# Sequence Changes in a Nanobody Against a Burkholderiaceae Nucleotidyl Transferase Domain

Target, a polymerase nucleotidyl transferase domain-containing protein from Burkholderiaceae (possibly one domain of it): MRPSEALARHRVEVLRILDAAGVQSVRVFGSVARGEDTEESDLDLWIDAPPGFTLLDLGRLIADLKELLGVPVDIGTGFRTQRIADDVARDAKPLRVWLASMADGEGNAT

Starting binder, a nanobody (VHH) of 113 residues: DVQLVESGGGLVQPGGSLRLSCAASESISHIFLLAWYRQGPGEQRELVAVIDIFGETDYADSVKGRFTISRDNAKNMVYLLMSNLRPEDTAVYYCNRIGREPWGQGTQVTVSS

Co-folded model of the target and the binder:
Amino acid sequence: MRPSEALARHRVEVLRILDAAGVQSVRVFGSVARGEDTEESDLDLWIDAPPGFTLLDLGRLIADLKELLGVPVDIGTGFRTQRIADDVARDAKPLRVWLASMADGEGNAT
Amino acid sequence: DVQLVESGGGLVQPGGSLRLSCAASESISHIFLLAWYRQGPGEQRELVAVIDIFGETDYADSVKGRFTISRDNAKNMVYLLMSNLRPEDTAVYYCNRIGREPWGQGTQVTVSS
Repeated sequence: MRPSEALARHRVEVLRILDAAGVQSVRVFGSVARGEDTEESDLDLWIDAPPGFTLLDLGRLIADLKELLGVPVDIGTGFRTQRIADDVARDAKPLRVWLASMADGEGNAT
Repeated sequence: DVQLVESGGGLVQPGGSLRLSCAASESISHIFLLAWYRQGPGEQRELVAVIDIFGETDYADSVKGRFTISRDNAKNMVYLLMSNLRPEDTAVYYCNRIGREPWGQGTQVTVSS
């Protein structure tokens, strides 16, 4: 199953997990955001970590989402280097916007 | 895919120390999160230590102050230095990228009096 299909199928539970972790700003980027994902692709997410959010919390969030979705999940946070920030800015879309576009029917590449 | 092979486990007395090693088949310099996990008999695998691409680390409360994770990108190695070991630290230890499969065979650490 492609990460985009898994994400759309489990949208309610994904949002619950993110809300329970205290993460409000979540963006999808990479092949999913570009409409180019395959069954070999990862789900790439970027978050603004809430105050007190630890690397352990990040690891738990990754594990929970991987278990739910059955696909590899990568989650980045922070802007320690400009290169990482530029990559995210290039193709990242807010998760809720991306999910809404999937709920309205067939997903098109943007 | 990056293969990660754990080693350095063994039998140790309580209060002892061990250093676990994790050798990567490819460069790890681009890997954002690397971690050590452990799984005791009949237990679920748990995350014990994590290190990010910037060298920041974090630890489970049960090992904080006793375990130190490190990465050597030049040698493609991840390490776990364990000190003041306790019987409850007995487990198979795994090294992996966060959120990734497959798992290696792990390395057994046994702490017994």

Residues are numbered sequentially along each chain, not by an antibody scheme. The structures and the effects described here are all computed by a structure prediction model; nothing has been measured, and real binding may differ.

The target site combines an oily helix face with charged and polar surroundings. The helix offers Leu55, Leu56, Leu58, Gly59 and Ile62, with Lys66 further along. Beside it lie a strand running from Val73 to Gly76 and loop residues that include Asp42, Thr54, Pro72 and Arg80.

In the starting design, three binder loops and one framework residue share this surface. In CDR1, Phe32 rests on Gly76 and Leu33 on Leu58. Framework Leu47 covers Leu56 and Gly59. In CDR2, Val50 and Asp52 meet Leu55, Phe54 lies against Arg80 and Thr81, Glu56 forms a salt bridge with Arg80, and Asp58 hydrogen-bonds at the start of the helix. In CDR3, Ile98 sits on Gly59 and Ile62, Arg100 pairs with Asp42 and Asp74, and Glu101 pairs with Lys66. This design is the first current lead.

## 1. D58V

The edit replaces Asp58, in CDR2 of the binder. The aspartate side chain hydrogen-bonds to the target's Thr54 and to the backbone of Leu55 and Leu56, and it also rests against both leucines. Valine is close in size but has no charge and no polar group.

The variant is disfavored by the calculation, and the starting design remains the current lead. The model finds no reliable placement for Val58. A likely reason is that valine cannot replace the aspartate's hydrogen bonds.

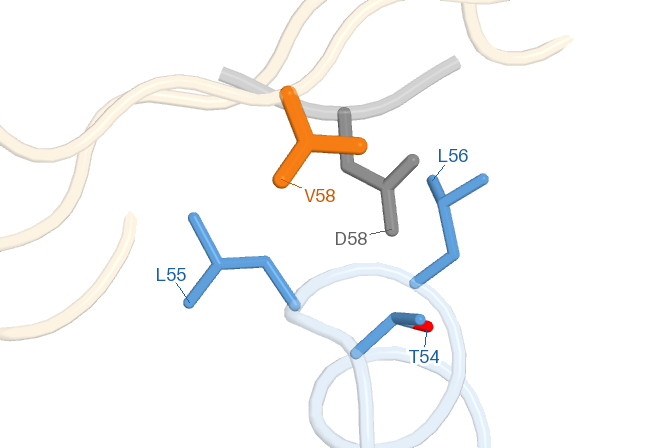
Close-up of D58V, with the old side chain in gray, the new one in orange and the target's Thr54, Leu55 and Leu56 in blue. Throughout, dashed lines are the polar contacts of just the one model drawn; the discussion ignores those that don't recur across predictions.

## 2. L33Y/G99M

Two edits come together here. L33Y changes a CDR1 leucine that sits against the target's Leu58. G99M puts a long, flexible side chain at a CDR3 glycine that only grazes Ile62, Lys66, Pro72 and Val73.

The pair is predicted to be damaging, and the current lead is unchanged. Neither new residue is placed with any certainty. Both side chains are larger than the ones they replace, so crowding is a plausible cause, but the variant cannot show which edit matters more.

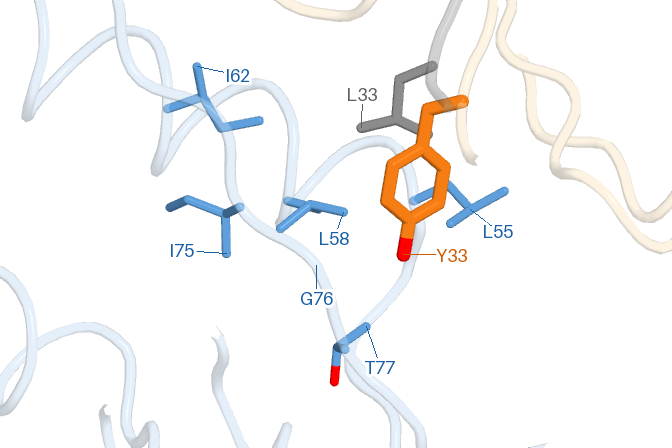
Close-up of L33Y, with the target's Leu55, Leu58, Ile62, Ile75, Gly76 and Thr77.

## 3. E101P

Glu101, in CDR3, lies along the target's Lys66 and forms a salt bridge with it. Proline is uncharged and stiffens the backbone.

This variant is predicted to be harmful, and the starting design still leads. Pro101 has no dependable position in the model. The simplest inference is that Lys66 loses its negatively charged partner.

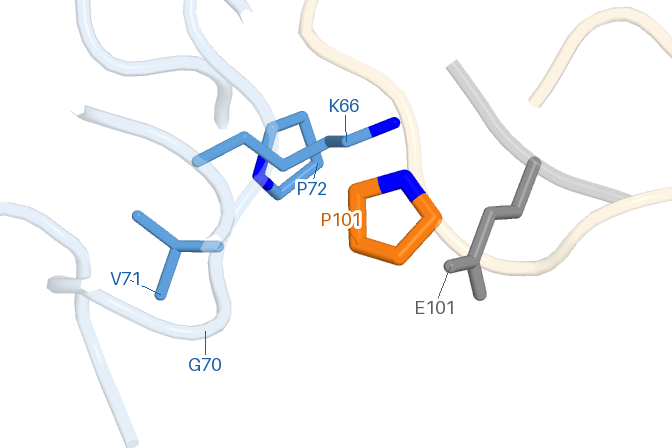
Close-up of E101P, with the target's Lys66, Gly70, Val71 and Pro72.

## 4. R100H

Arg100, also in CDR3, forms salt bridges with two target acids, Asp42 and Asp74. Histidine is shorter, aromatic and at most weakly charged near neutral pH.

The edit is favored by the calculation, and the current lead now carries His100. The new side chain rests on the target's Pro72, and its salt bridges to the two acids are gone. An aromatic ring suits a proline surface, but that contact alone does not clearly explain a gain that comes with the loss of two charge pairs.

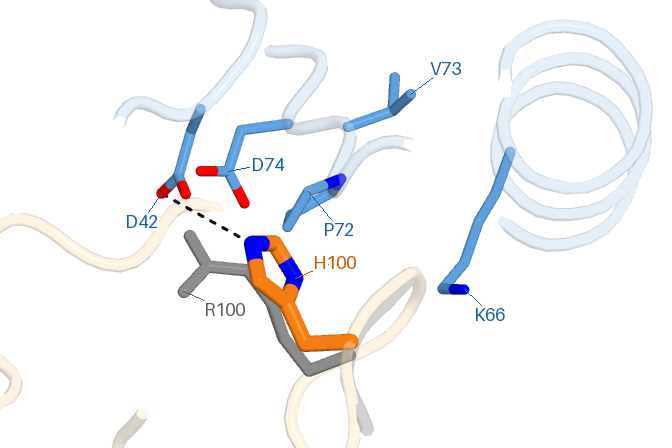
Close-up of R100H, with the target's Asp42, Lys66, Pro72, Val73 and Asp74.

## 5. R97T

Arg97 stands near the start of CDR3. In the current lead it forms salt bridges with Asp42 and Asp74, the same target acids that Arg100 engages in the starting design. Threonine is short and uncharged.

The calculation strongly disfavors this variant, so Arg97 stays. Thr97 is not placed reliably. Threonine has neither the reach nor the positive charge to pair with the two aspartates, which probably accounts for much of the loss.

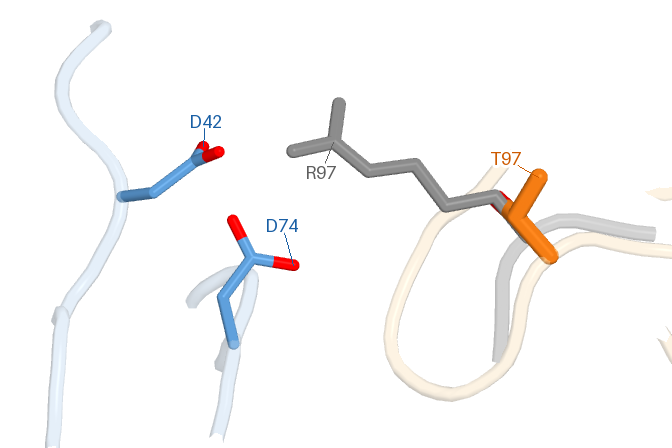
Close-up of R97T, with the target's Asp42 and Asp74.

## 6. D58E

This edit returns to CDR2. In the current lead, Asp58 hydrogen-bonds to the backbone of the target's Leu55 and Leu56 and touches both side chains. Glutamate keeps the negative charge and is one carbon longer.

Even so, the edit is predicted to be damaging, and the current lead is retained. Glu58 still lies against Thr54, Leu55 and Leu56, but the hydrogen bonds are no longer seen. The extra length may carry the acid group out of place, which would mean that charge alone is not enough here.

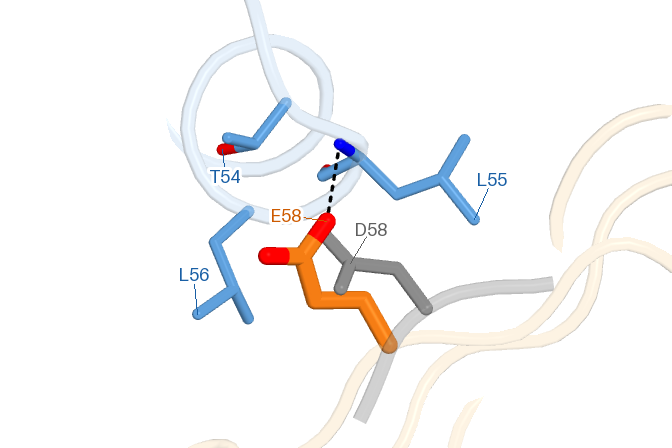
Close-up of D58E, with the target's Thr54, Leu55 and Leu56.

## 7. D52L/D58W

Both edits fall in CDR2. Asp52 rests against the target's Leu55, while Asp58 hydrogen-bonds to the backbone of Leu55 and Leu56 and contacts their side chains. Leucine and tryptophan replace two small acids with larger, mostly oily groups.

The combination is predicted to be severely harmful and is not carried forward. Neither Leu52 nor Trp58 settles into a trustworthy position. Losing the hydrogen bonds of Asp58 is a probable contributor, though the share due to D52L remains unknown.

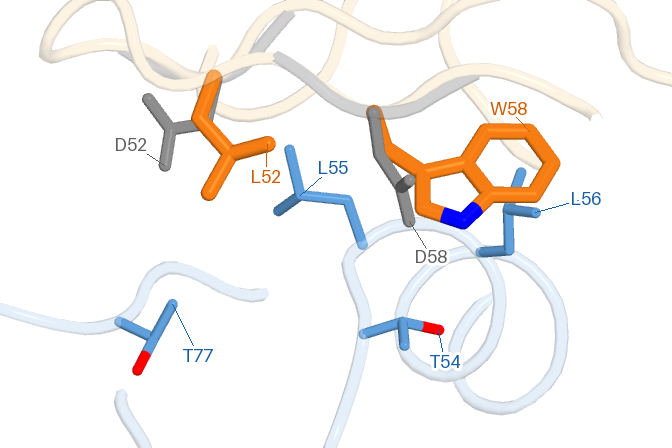
Close-up of D58W and D52L, laid onto the earlier design's pose, with the target's Thr54, Leu55, Leu56 and Thr77.

## 8. L33F

Leu33 of CDR1 now touches both Leu58 and Ile62 on the target helix. Phenylalanine is also hydrophobic, but it is bulkier and has a flat, rigid ring.

The variant is strongly disfavored by the calculation, and Leu33 remains in the current lead. Phe33 has no well-defined place in the model. Since oily character is kept, the likelier problem is size or shape.

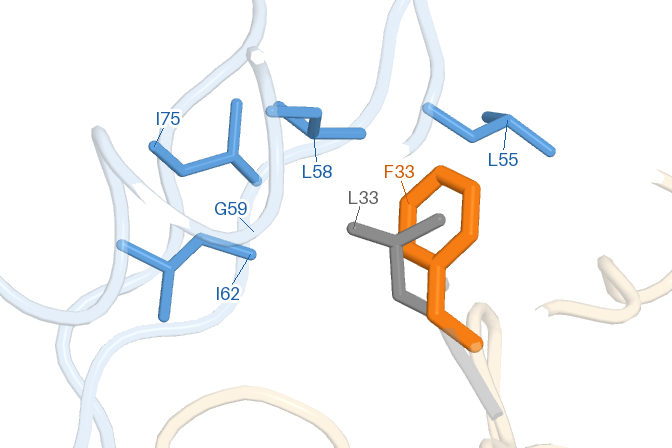
Close-up of L33F, with the target's Leu55, Leu58, Gly59, Ile62 and Ile75.

## 9. D58R

At position 58, the aspartate's hydrogen bonds to the backbone of the target's Leu55 and Leu56 are again at stake, along with its contacts to their side chains. Arginine reverses the charge and is much longer.

The edit is predicted to be harmful, and the current lead does not change. Arg58 is left without a clear pose. Arginine can form hydrogen bonds, so the probable difficulty is its length, its positive charge or both.

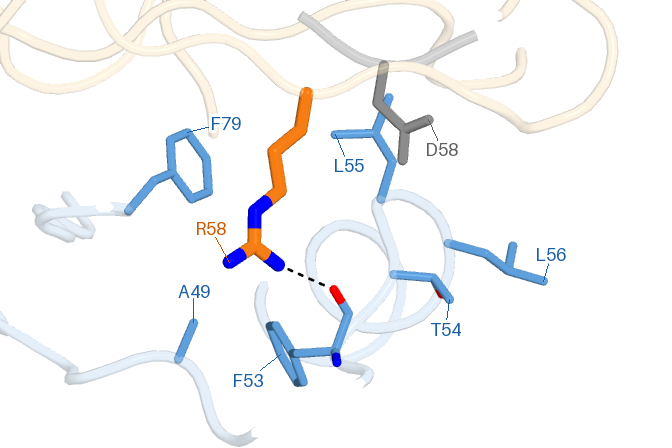
Close-up of D58R, with the target's Ala49, Phe53, Thr54, Leu55, Leu56 and Phe79.

## 10. F54Y

Phe54, toward the tip of CDR2, lies against the target's Trp46, Arg80 and Ile84. Tyrosine keeps the aromatic ring and adds one hydroxyl group.

The edit is predicted to be advantageous, and the current lead now holds Tyr54 as well as His100. Yet the new side chain makes only a slight contact with Arg80. The contacts therefore do not explain the improvement.

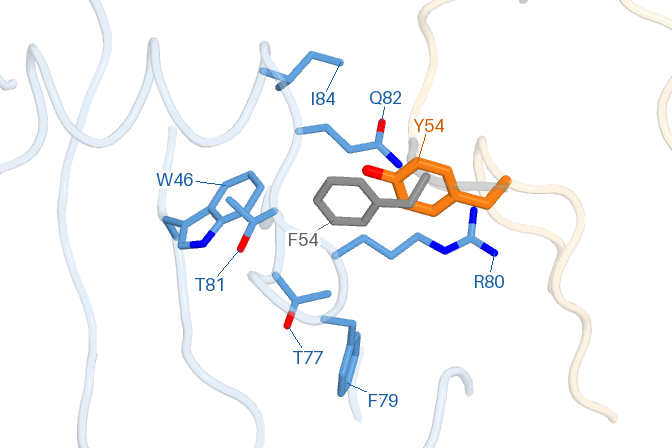
Close-up of F54Y, with the target's Trp46, Thr77, Phe79, Arg80, Thr81, Gln82 and Ile84.

## 11. D58E/G99M

Two edits are joined. Asp58 hydrogen-bonds to the target's Thr54 and to the backbone of Leu55 and Leu56, and it touches both leucines. Gly99, in CDR3, shares a backbone-to-backbone hydrogen bond with Val73. The variant places glutamate at the first position and methionine at the second.

The pair is predicted to be severely damaging, and the current lead stands. The model is unsure where either new side chain goes. D58E alone is also disfavored, on an earlier lead, so it probably contributes; the effect of G99M is not isolated.

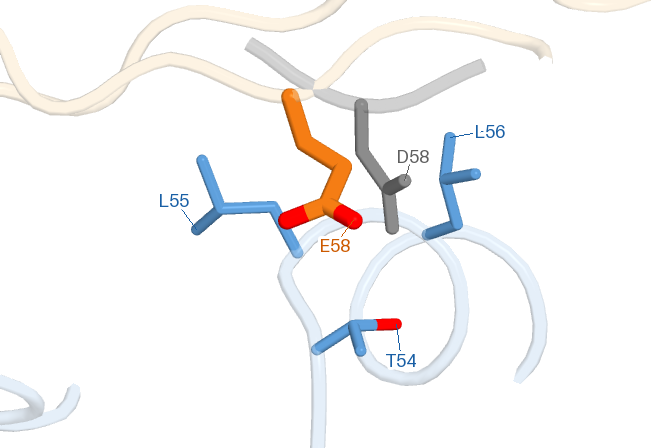
Close-up of D58E, with the target's Thr54, Leu55 and Leu56.

## 12. T57L/I98Q

Thr57, in CDR2, has only a passing contact with the target's Leu55. Ile98, in CDR3, sits firmly on Gly59 and Ile62. The edits make position 57 oily and position 98 polar.

Together they are strongly disfavored by the calculation, and both are dropped. Neither Leu57 nor Gln98 has a reliable pose. Placing a polar amide against the hydrophobic Ile62 is a plausible cause, but T57L may also play a part.

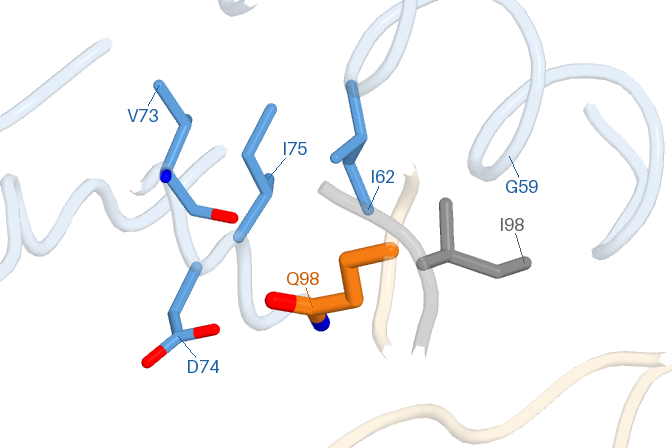
Close-up of I98Q, with the target's Gly59, Ile62, Val73, Asp74 and Ile75.

## 13. R97Y

In this lead, Arg97 of CDR3 forms a salt bridge with the target's Asp74. Tyrosine is large enough to reach across an interface, but it carries no positive charge.

The variant is predicted to be severely harmful, and Arg97 is kept. Tyr97 cannot be positioned with assurance. As with threonine at this position, the missing positive charge is the likely reason.

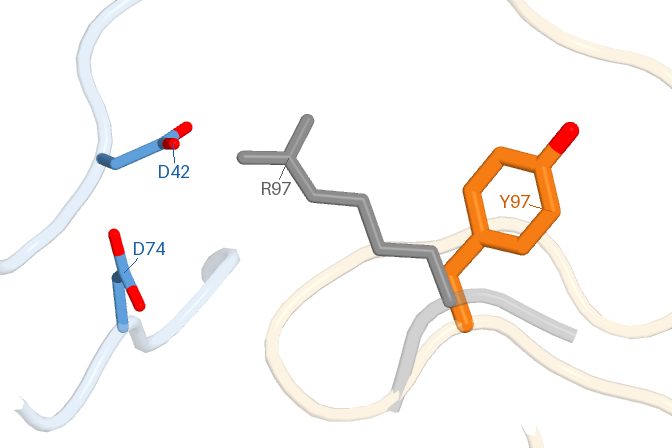
Close-up of R97Y, with the target's Asp42 and Asp74.

## 14. L33A

Leu33 of CDR1 touches Leu55 and Leu58 on the target. Alanine is still nonpolar but much smaller.

The edit is disfavored by the calculation, and the current lead keeps its leucine. Ala33 holds no lasting contact with the target. Its side chain is probably too short to cover the helix leucines.

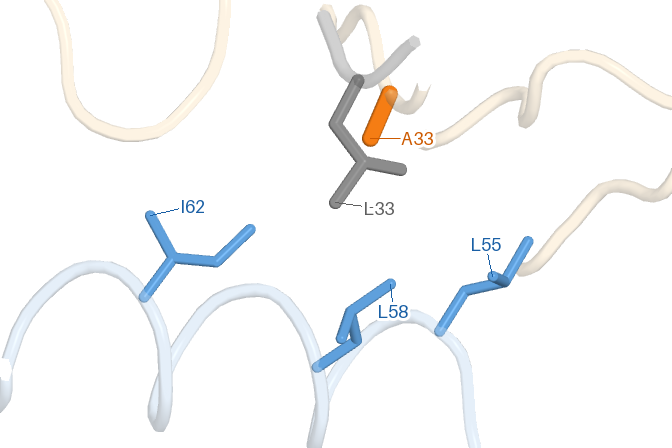
Close-up of L33A, with the target's Leu55, Leu58 and Ile62.

## 15. Y59F

Tyr59, at the end of CDR2, makes only a light contact with the target's Leu56. Phenylalanine removes the hydroxyl and keeps the ring.

The edit is predicted to be tolerated, with almost no net effect, and the current lead stays as it is. Phe59 makes the same light contact. Elsewhere, the hydrogen bond between His100 and the target's Asp42 disappears. The small change at position 59 fits its minor role.

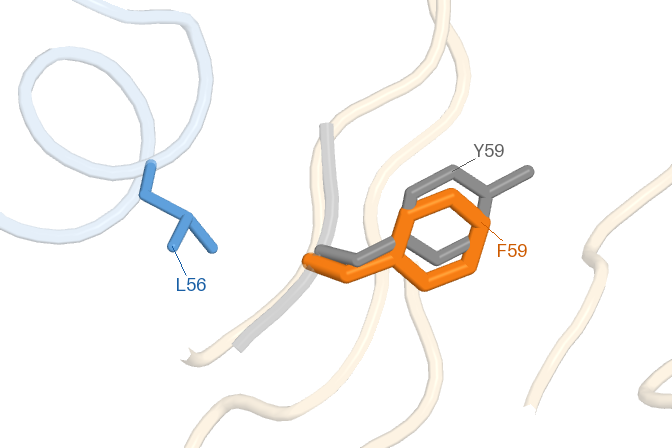
Close-up of Y59F, with the target's Leu56.

## 16. I98V/E101D

Both edits are in CDR3, and both shorten a side chain while keeping its character. Ile98 rests on the target's Gly59 and Ile62; Glu101 forms a salt bridge with Lys66.

The pair is predicted to be helpful and becomes the current lead. Val98 keeps the contacts with Gly59 and Ile62, and Asp101 keeps the salt bridge. Arg97 also regains a salt bridge with Asp42, which may contribute, though the gain cannot be assigned to either edit.

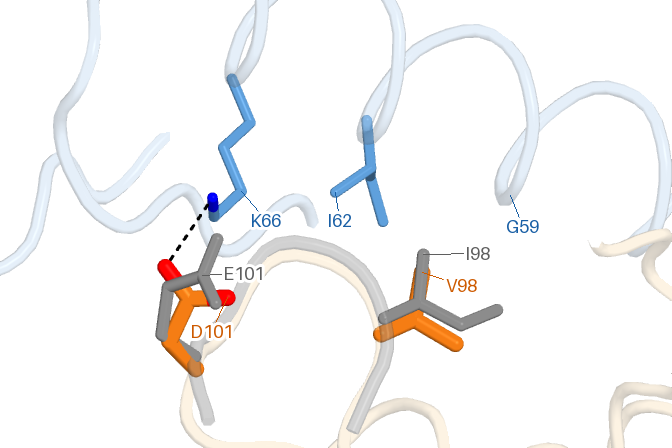
Close-up of I98V and E101D, with the target's Gly59, Ile62 and Lys66.

## Final design

The last variant is the overall best, strongly favored over the starting design by the calculation. It carries F54Y, I98V, R100H and E101D, and its predicted interface is moderately confident.

Final sequence: DVQLVESGGGLVQPGGSLRLSCAASESISHIFLLAWYRQGPGEQRELVAVIDIYGETDYADSVKGRFTISRDNAKNMVYLLMSNLRPEDTAVYYCNRVGHDPWGQGTQVTVSS

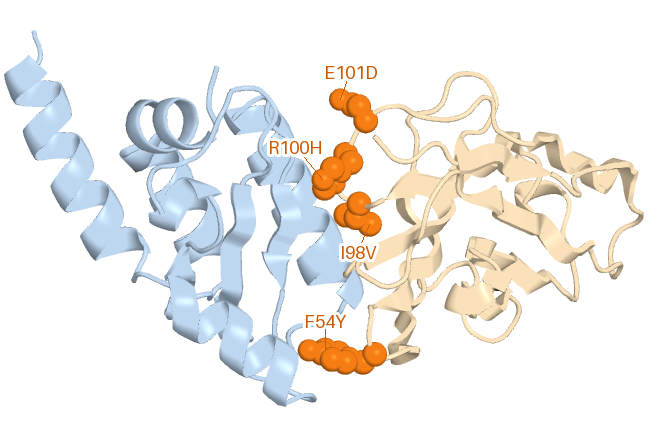
The whole final complex, with the target in pale blue, the binder in pale orange and the side chains that differ from the start as orange spheres.

## What this target wants from a binder

The predictions favor a binder that covers the oily helix face and answers the charges around it. Position 58 favors aspartate, whose side chain hydrogen-bonds to Thr54 and to the backbone of Leu55 and Leu56. Valine, glutamate and arginine each do worse there, and tryptophan fails alongside D52L. A short acid is the safest reading; charge or size alone is not enough.

Position 33 favors leucine against Leu58 and its neighbors. Alanine appears too small and phenylalanine too bulky, while tyrosine fails only in a paired variant. Position 98 accepts isoleucine or valine over Gly59 and Ile62; glutamine looks unsuitable, though it is seen only with T57L.

The charged positions want matching partners. Arginine at 97 faces Asp42 and Asp74, and both uncharged replacements are strongly disfavored. An acid at 101 pairs with Lys66: glutamate and aspartate both keep that bridge, whereas proline is disfavored.

Histidine at 100 and tyrosine at 54 are preferred to the original arginine and phenylalanine, for reasons the contacts leave open. Glycine at 99 is prudent to keep, since both variants with methionine there do worse, but each also carries another edit. Position 59 tolerates phenylalanine. Phe32, Leu47 and Val50 also line the final interface, but their replacements remain unexplored.